A single arginine stands out on a binding site made largely of aromatic rings, prolines and uncharged polar groups. The site belongs to the target, an MD-2-related lipid-recognition domain-containing protein from Cellia, and its partner is a 63-residue minibinder. All structures and binding outcomes here are computational estimates, and none has been measured.

Target sequence: MSLLQNRLIPVLVILSVGQSVSIAKYKIIPFITHANVTSNPSFVNATFEIISTLSENRINFDFTVVQPIAGPRLTVVLWLNVGSGLLQAPFYNQTIDVCSLIKNPGTHRLVQIVYREFRRHGNVPSKCPFPAGLYKFRDISTNQMRLPPFFTQSNFMVDVIGLTSLTKAHTLDTRWYGVINHVKCTPTERC

Starting binder: VNLDRPNLTDAERDEARAELRRLARRFRAGRGTPADLVRFLRLLANLGFPDDWARFYRAVLRR

Predicted starting complex, target first:
Amino acid sequence: MSLLQNRLIPVLVILSVGQSVSIAKYKIIPFITHANVTSNPSFVNATFEIISTLSENRINFDFTVVQPIAGPRLTVVLWLNVGSGLLQAPFYNQTIDVCSLIKNPGTHRLVQIVYREFRRHGNVPSKCPFPAGLYKFRDISTNQMRLPPFFTQSNFMVDVIGLTSLTKAHTLDTRWYGVINHVKCTPTERC
Amino acid sequence: VNLDRPNLTDAERDEARAELRRLARRFRAGRGTPADLVRFLRLLANLGFPDDWARFYRAVLRR
């Protein structure tokens, strides 16, 4: 055995053990099974379409704001392991100032994961009050909503509720249902 | 601290950070439970993963 083969043998043993350690890279992504969206027609009209493949969704979303929204807020409530109903405490429960989110999304890191994909796939407002107009989003991919490693495979339910601070009126009520999957990355994708 | 309400006050945020430190000490001592882990993660998420969260995460929840 040459010195090169002697070095390759320890490397191959390390790579074999490292193969069990350096397992295939996994992504942790949501898969949406269904959703309910109810608009308050005094403020918004929202429509959506979910296009599903085996392991990911693509979402098209139209959001018409019929009058400017002063003091826009989002209430985000996430439940995990929704097996026996909603008696469990929520994993995440925050009411977020949308204008602050636009200026600094990093203060809401879980929401930033989703917000970033909305920004990439449509027009988000750049200023407040939230302007009237049509906001179109196309081909939003749940494959790009990469969740932190502490999320296990489980079902989930998330409420995303739009609010105005002036009257505390709901502008938009949404509820999203799905599963969190650990999926092997393909060789060509960014994991 | 009560994480069932939608937002924490500043005082409650301080209390949540203190609870995070207590849980981290429990994990470092080998006394952390699965329920403690869930509570720890809920606190981190609802605090918005504060700037030093990676330090807490690596010290307590290393894989």
């Amino acid at each position: 055995m040459s010195l090169l083969q002697n070095r390759l043998i320890p490397v191959l043993v390390i790579l074999s053990v490292g193969q069990s350690v350096s397992i295939a890279k996994y992504k942790i992504i949501p898969f949406i099974t269904h959703a309910n969206v109810t608009s308050n027609p005094s403020f918004v009209n929202a429509t959506f379409e979910i296009i599903s493949t085996l392991s990911e969704n693509r979402i098209n979303f139209d959001f018409t704001v019929v009058q400017p929204i002063a003091g826009p807020r989002l209430t985000v409530v996430l439940w995990l392991n929704v097996g026996s109903g909603l008696l469990q405490a929520p994993f995440y429960n925050q009411t977020i100032d949308v204008c602050s989110l636009i200026k600094n999304p990093g203060t809401h890191r879980l929401v930033q994961i989703v917000y970033r994909e909305f920004r990439r796939h449509g027009n988000v407002p750049s200023k407040c009050p939230f302007p009237a107009g049509l906001y179109k989003f196309r081909d939003i991919s749940t494959n790009q909503m990469r969740l932190p490693p502490f999320f296990t495979q489980s079902n989930f339910m998330v409420d995303v509720i739009g609010l105005t601070s002036l009257t505390k009126a709901h502008t938009l009520d949404t509820r999203w249902y799905g599963v969190i999957n650990h999926v092997k990355c393909t060789p060509t994708e960014r994991c | 601290v009560n994480l069932d309400r939608p937002n924490l006050t500043d005082a409650e945020r301080d209390e949540a950070r203190a609870e995070l430190r207590r849980l981290a000490r429990r994990f470092r001592a080998g006394r952390g439970t699965p329920a403690d882990l869930v509570r720890f993660l809920r606190l981190l998420a609802n605090l918005g993963f504060p700037d030093d969260w990676a330090r807490f995460y690596r010290a307590v929840l290393r894989r």

At the outset, the binder's N-terminal loop and second helix lie against target strand F91–T95, while the following loop and third helix reach target R109, L110, P149 and F150. Each step alters the parent sequence, meaning the best design so far.

Step 1 is R42->K, in helix 2, where the arginine rests on target F91 and hydrogen-bonds to the backbone of P90. Predicted binding is weaker. Lysine keeps the ring contact but loses the bond, which probably needs arginine's longer reach.

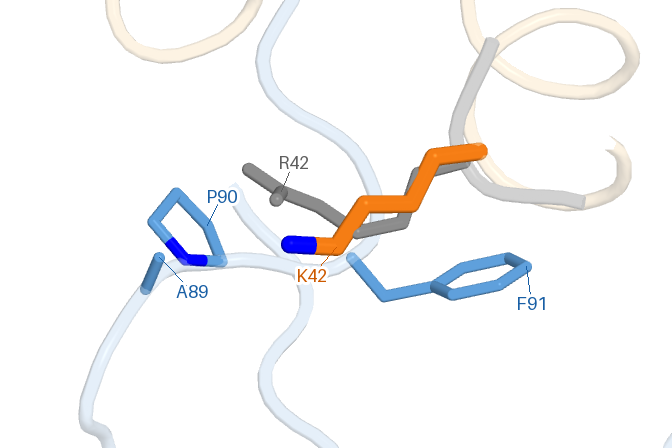
R42->K near target A89, P90 and F91, with the old side chain gray, the new one orange and target residues blue. Here and below, any dashes link polar atoms that lie close in one sampled model; the text counts only contacts that most of the models share.

Step 2, N7->R + R42->M, replaces the same arginine and a loop asparagine that bonds to the backbone of target T95. The predicted effect is strongly negative. The binder cannot be placed with confidence; the loss of both backbone bonds is a plausible cause, though the two changes cannot be separated.

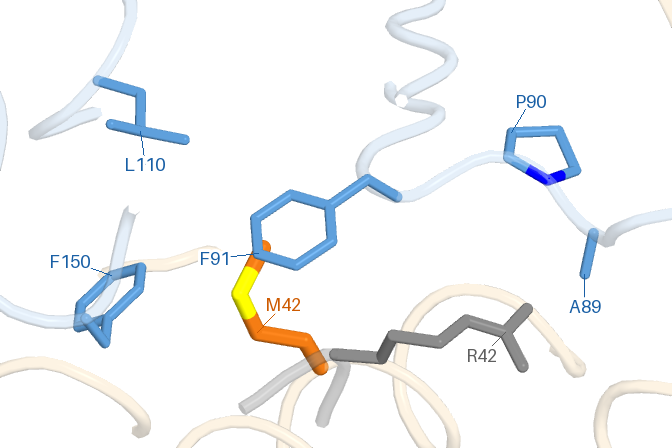
R42->M with target P90, F91, L110 and F150.

In step 3, P34->R + G48->D alters a helix 2 proline with no steady target contact and a loop glycine that grazes target T107 and R109. The result is expected to be a much stronger binder and becomes the parent sequence. Binder R34 finds no lasting partner, whereas D48 lies against target H108 and R109 and bonds to the R109 backbone. A carboxylate suits an exposed backbone amide, so D48 is the likelier contributor, although it is not tested alone.

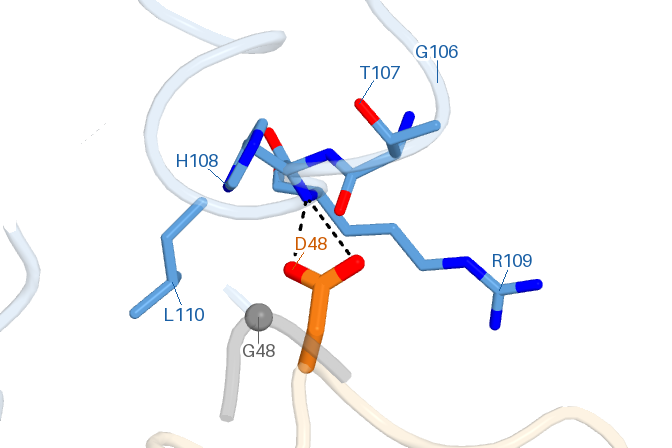
G48->D beside target T107, H108, R109 and L110.

Step 4 makes the change L8->D at a loop position with no regular target partner. It is predicted to be tolerated, with binding about the same, and the parent sequence stays. D8 also lacks a steady contact. Elsewhere, binder N7 loses its hydrogen bonds to target Q94 and T95, and binder D48 trades packing against target R109 for T107.

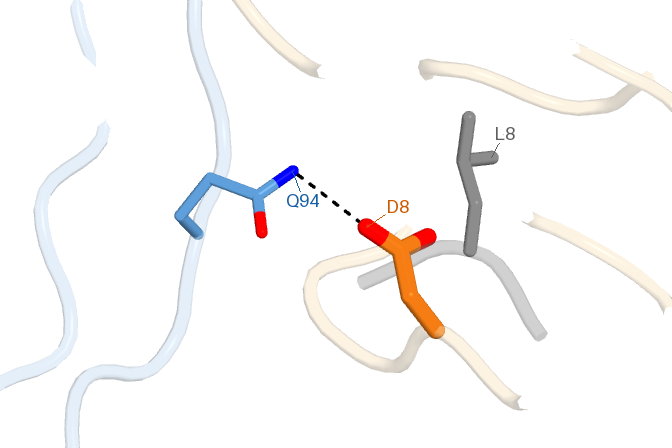
L8->D near target Q94.

Step 5, D4->F + N7->S, concerns two loop residues: D4 bonds through its backbone to target N93, and N7 bonds to target Q94 and T95. Predicted binding is far weaker. The binder shifts, with F4 settling on target L163 and K168, S7 scarcely reaching the strand, and P6 leaving target N93 and Q94. Serine may be too short to hold the strand, or phenylalanine may draw the loop away.

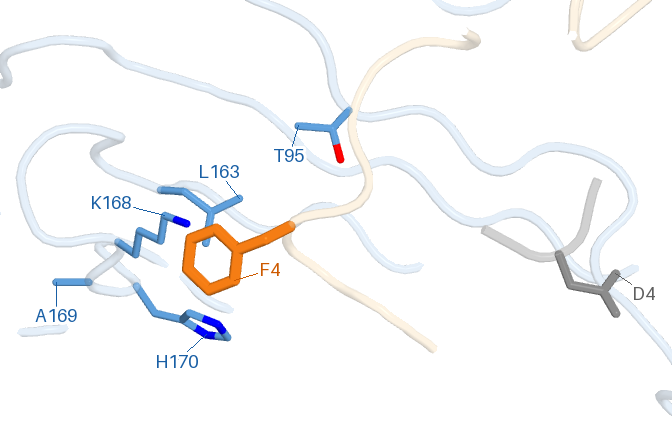
D4->F near target T95, L163 and K168, with the old binder laid onto the new pose.

Step 6 brings P50->E + A54->E to helix 3, where the proline brushes target R109 and the alanine has no stable contact. The predicted effect is positive, and both changes are carried forward. In a shifted pose, E50 has no steady partner and E54 lies on target P149 and F150. Binder L44 also gains target F150, and binder F49 gains target P148, so the benefit may come from closer packing more than from charge pairing.

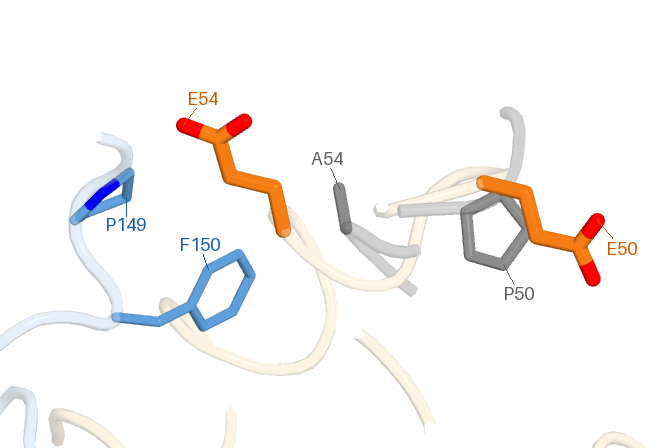
P50->E + A54->E with target P149 and F150, the old binder superimposed on the new pose.

Step 7 combines L8->D + D10->S, in the first loop and helix 1, where neither original residue holds the target. The pair is predicted to be damaging. The pose moves, D8 skims target R73 and T95, and binder N7 loses its grip on Q94 and T95, which may account for the cost.

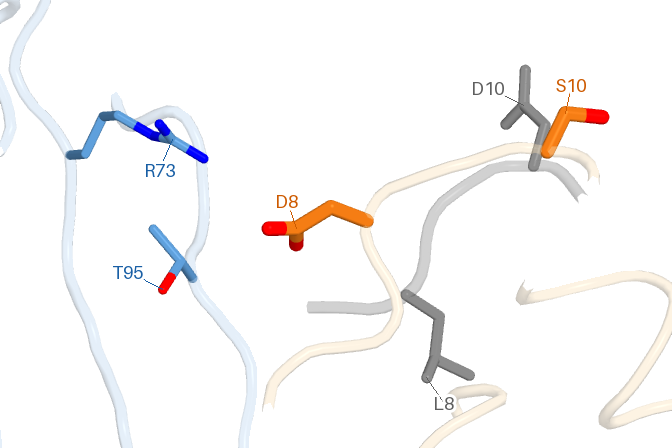
L8->D + D10->S with target R73 and T95.

In step 8, L41->I + R63->N changes a helix 2 leucine seated on target F91 and F150, along with the free C-terminal residue. This variant is expected to be a much weaker binder. I41 touches the same rings, and binder E54 even gains a salt bridge to target R109, so the contacts do not explain the result. A β-branched side chain might fit the helix less well, but the terminal change cannot be excluded.

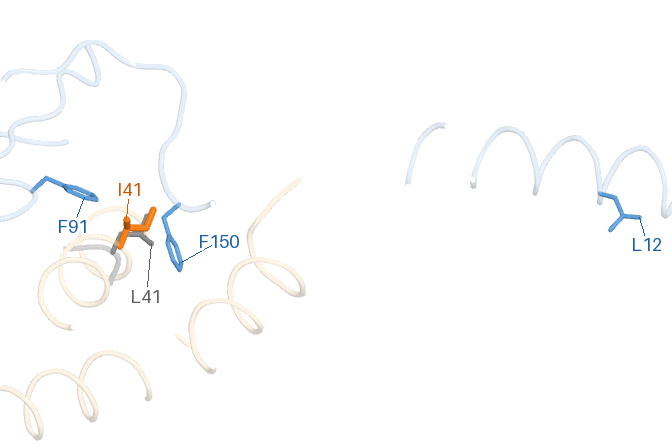
L41->I among target L12, F91 and F150.

Step 9 applies L8->D alone to the current parent sequence, whose leucine still has no steady target contact. Predicted binding is weaker. The binder shifts and D8 bonds to target Q94, while N7 loses its bonds to Q94 and T95 and E54 leaves target P149. Aspartate may compete with its neighbor, yet the same N7 bonds disappear without evident cost in step 4, so the effect seems to depend on the surrounding design.

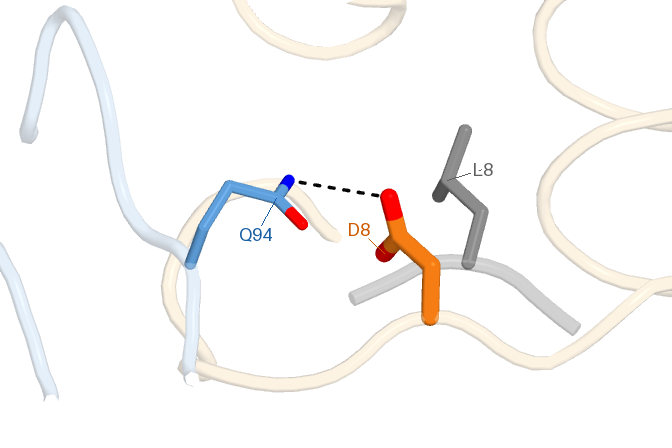
L8->D beside target Q94.

Step 10 isolates D10->S, at a helix 1 position that does not engage the target. The predicted effect is negative. Serine makes no steady contact either, and the pose shifts. The contacts offer no explanation, though aspartate often stabilizes the beginning of a helix.

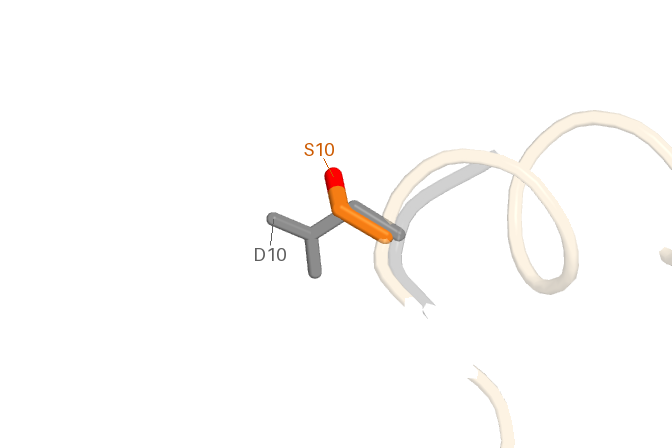
D10->S, with no target residue close enough to be drawn.

Step 11, F27->A + L37->I, alters hydrophobic residues in helices 1 and 2, neither in lasting contact with the target. The design is expected to be a weaker binder. The new residues also stay clear, but the pose shifts and binder L44, F49 and E54 lose target F150, P148 and P149, respectively. Disturbed packing within the binder could be responsible.

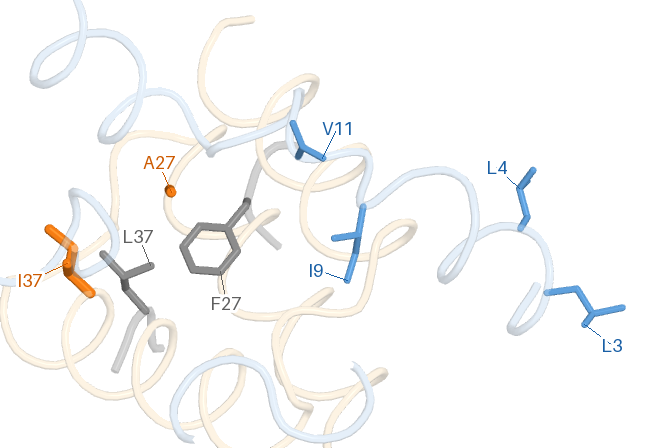
F27->A + L37->I with target L3, L4, I9 and V11.

Step 12 introduces G30->Y + L44->Y, at a loop glycine with no target partner and a helix 2 leucine resting on target F150. The combination is predicted to be damaging. Y30 remains unengaged, Y44 keeps F150, and binder E54 gains a salt bridge to target R109. These contacts show no obvious fault; extra bulk or lost glycine flexibility may matter.

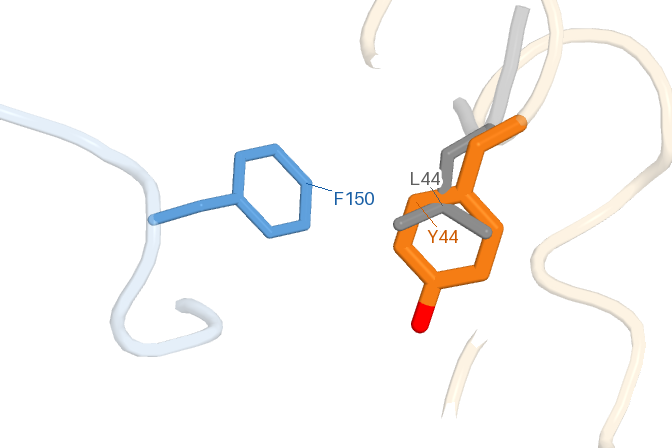
L44->Y beside target F150.

Step 13 is F49->D. This loop phenylalanine contacts target R109, L110, P148, F150 and F151, and its backbone bonds to R109. The change is predicted to be advantageous and enters the parent sequence. D49 only grazes R109 and E54 leaves target P149, but in the shifted pose binder D48 gains packing and a hydrogen bond with target Y92, plus a bond between its own backbone and that of R109. Removing the ring apparently lets the loop seat better, and a negative charge may suit the nearby arginine.

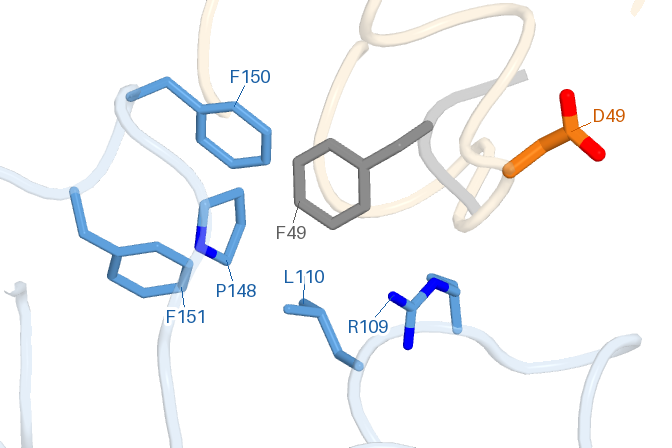
F49->D with target R109, L110, P148, F150 and F151.

In step 14, N46->V replaces a helix 2 asparagine that bonds to target Q94 and to the backbone of F91 and N93. Predicted binding is far weaker, and no reliable pose emerges. An amide can both donate and accept hydrogen bonds along a strand edge, while valine's side chain can do neither, which probably removes a central anchor.

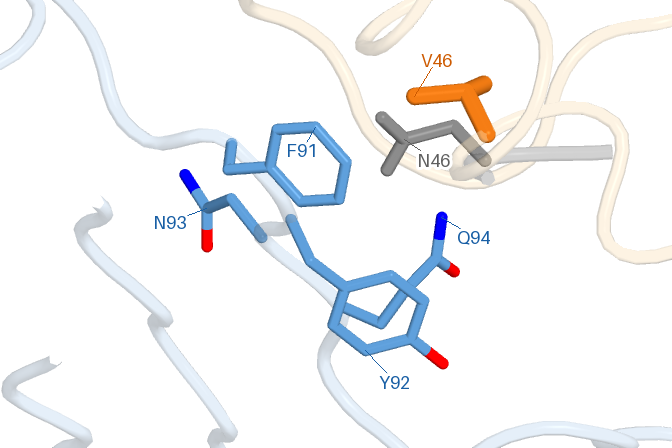
N46->V along target F91, Y92, N93 and Q94.

Step 15 is R34->A + Y57->F. The arginine now brushes target V82, and the helix 3 tyrosine covers target P149 and F150 while bonding to the P149 backbone. The predicted effect is roughly neutral, and the parent sequence stands. A34 has no steady contact, and F57 keeps the packing without the bond, suggesting that the ring matters more than its hydroxyl.

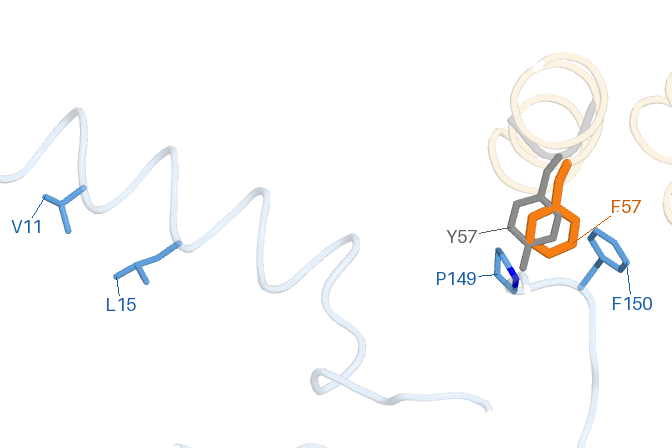
Y57->F with target V11, L15, P149 and F150.

Step 16, R34->A + L37->D, replaces that arginine beside target V82 together with an unengaged leucine of helix 2. Predicted binding is essentially unchanged, and neither change is kept. A34 has no partner and D37 only skims target L3 and L4, consistent with both positions being peripheral.

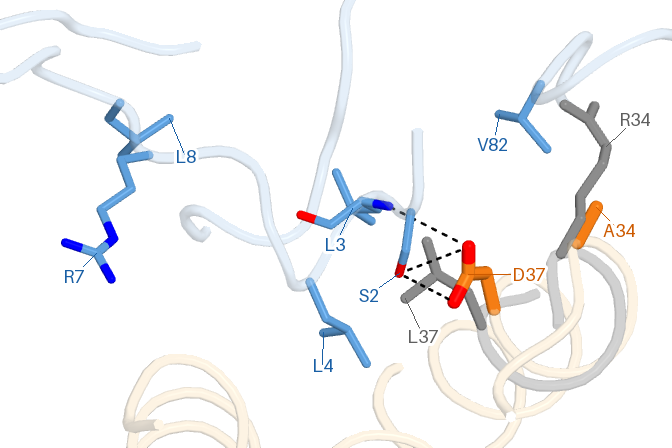
R34->A + L37->D with target L3, L4, R7 and V82.

Step 17 makes L3->F + F27->L, at a loop leucine that grazes target N93 and a helix 1 ring with no stable target contact. The predicted effect is negative. F3 gains a bond from its backbone to N93 and L27 stays clear of the target, so the contacts leave the loss unexplained. As in step 11, a smaller residue at binder position 27 may loosen the fold, but neither step isolates it.

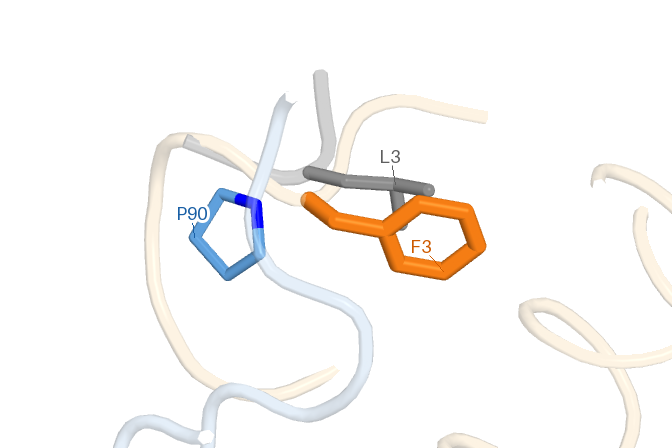
L3->F near target P90.

The best design comes from step 13 and carries P34->R + G48->D + F49->D + P50->E + A54->E. Its interface is modelled with confidence, and its predicted binding is far stronger than that of the starting binder.

Final binder: VNLDRPNLTDAERDEARAELRRLARRFRAGRGTRADLVRFLRLLANLDDEDDWERFYRAVLRR

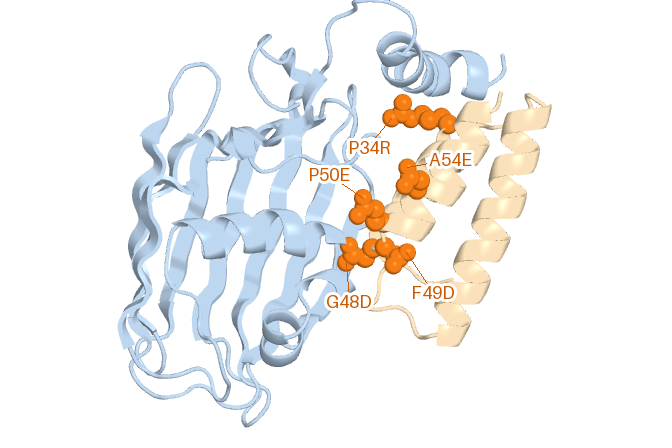
The final complex, with the target pale blue, the binder pale orange and side chains that differ from the start as orange spheres.

The predictions favor a binder that satisfies this target's exposed backbone. Binder N7 and N46 supply amides to the strand, R42 reaches target P90, and D48 bonds to target Y92 and the backbone of R109 and L110. Acidic residues are favored near target R109: aspartate is preferred to phenylalanine at binder position 49, and E50 forms a salt bridge in the final model.

Hydrophobic packing completes the modelled interface. Binder L41, L44 and A45 together cover target F91 and F150, binder W53 spans target R109, L110, P148 and F150, and an aromatic ring at binder position 57 lies on target P149 and F150. Binder positions 34 and 37 appear permissive. The predictions argue against replacing the polar anchors, disturbing the N-terminal loop or D10, and, less certainly because the changes come in pairs, altering L41, enlarging L44 or shrinking F27.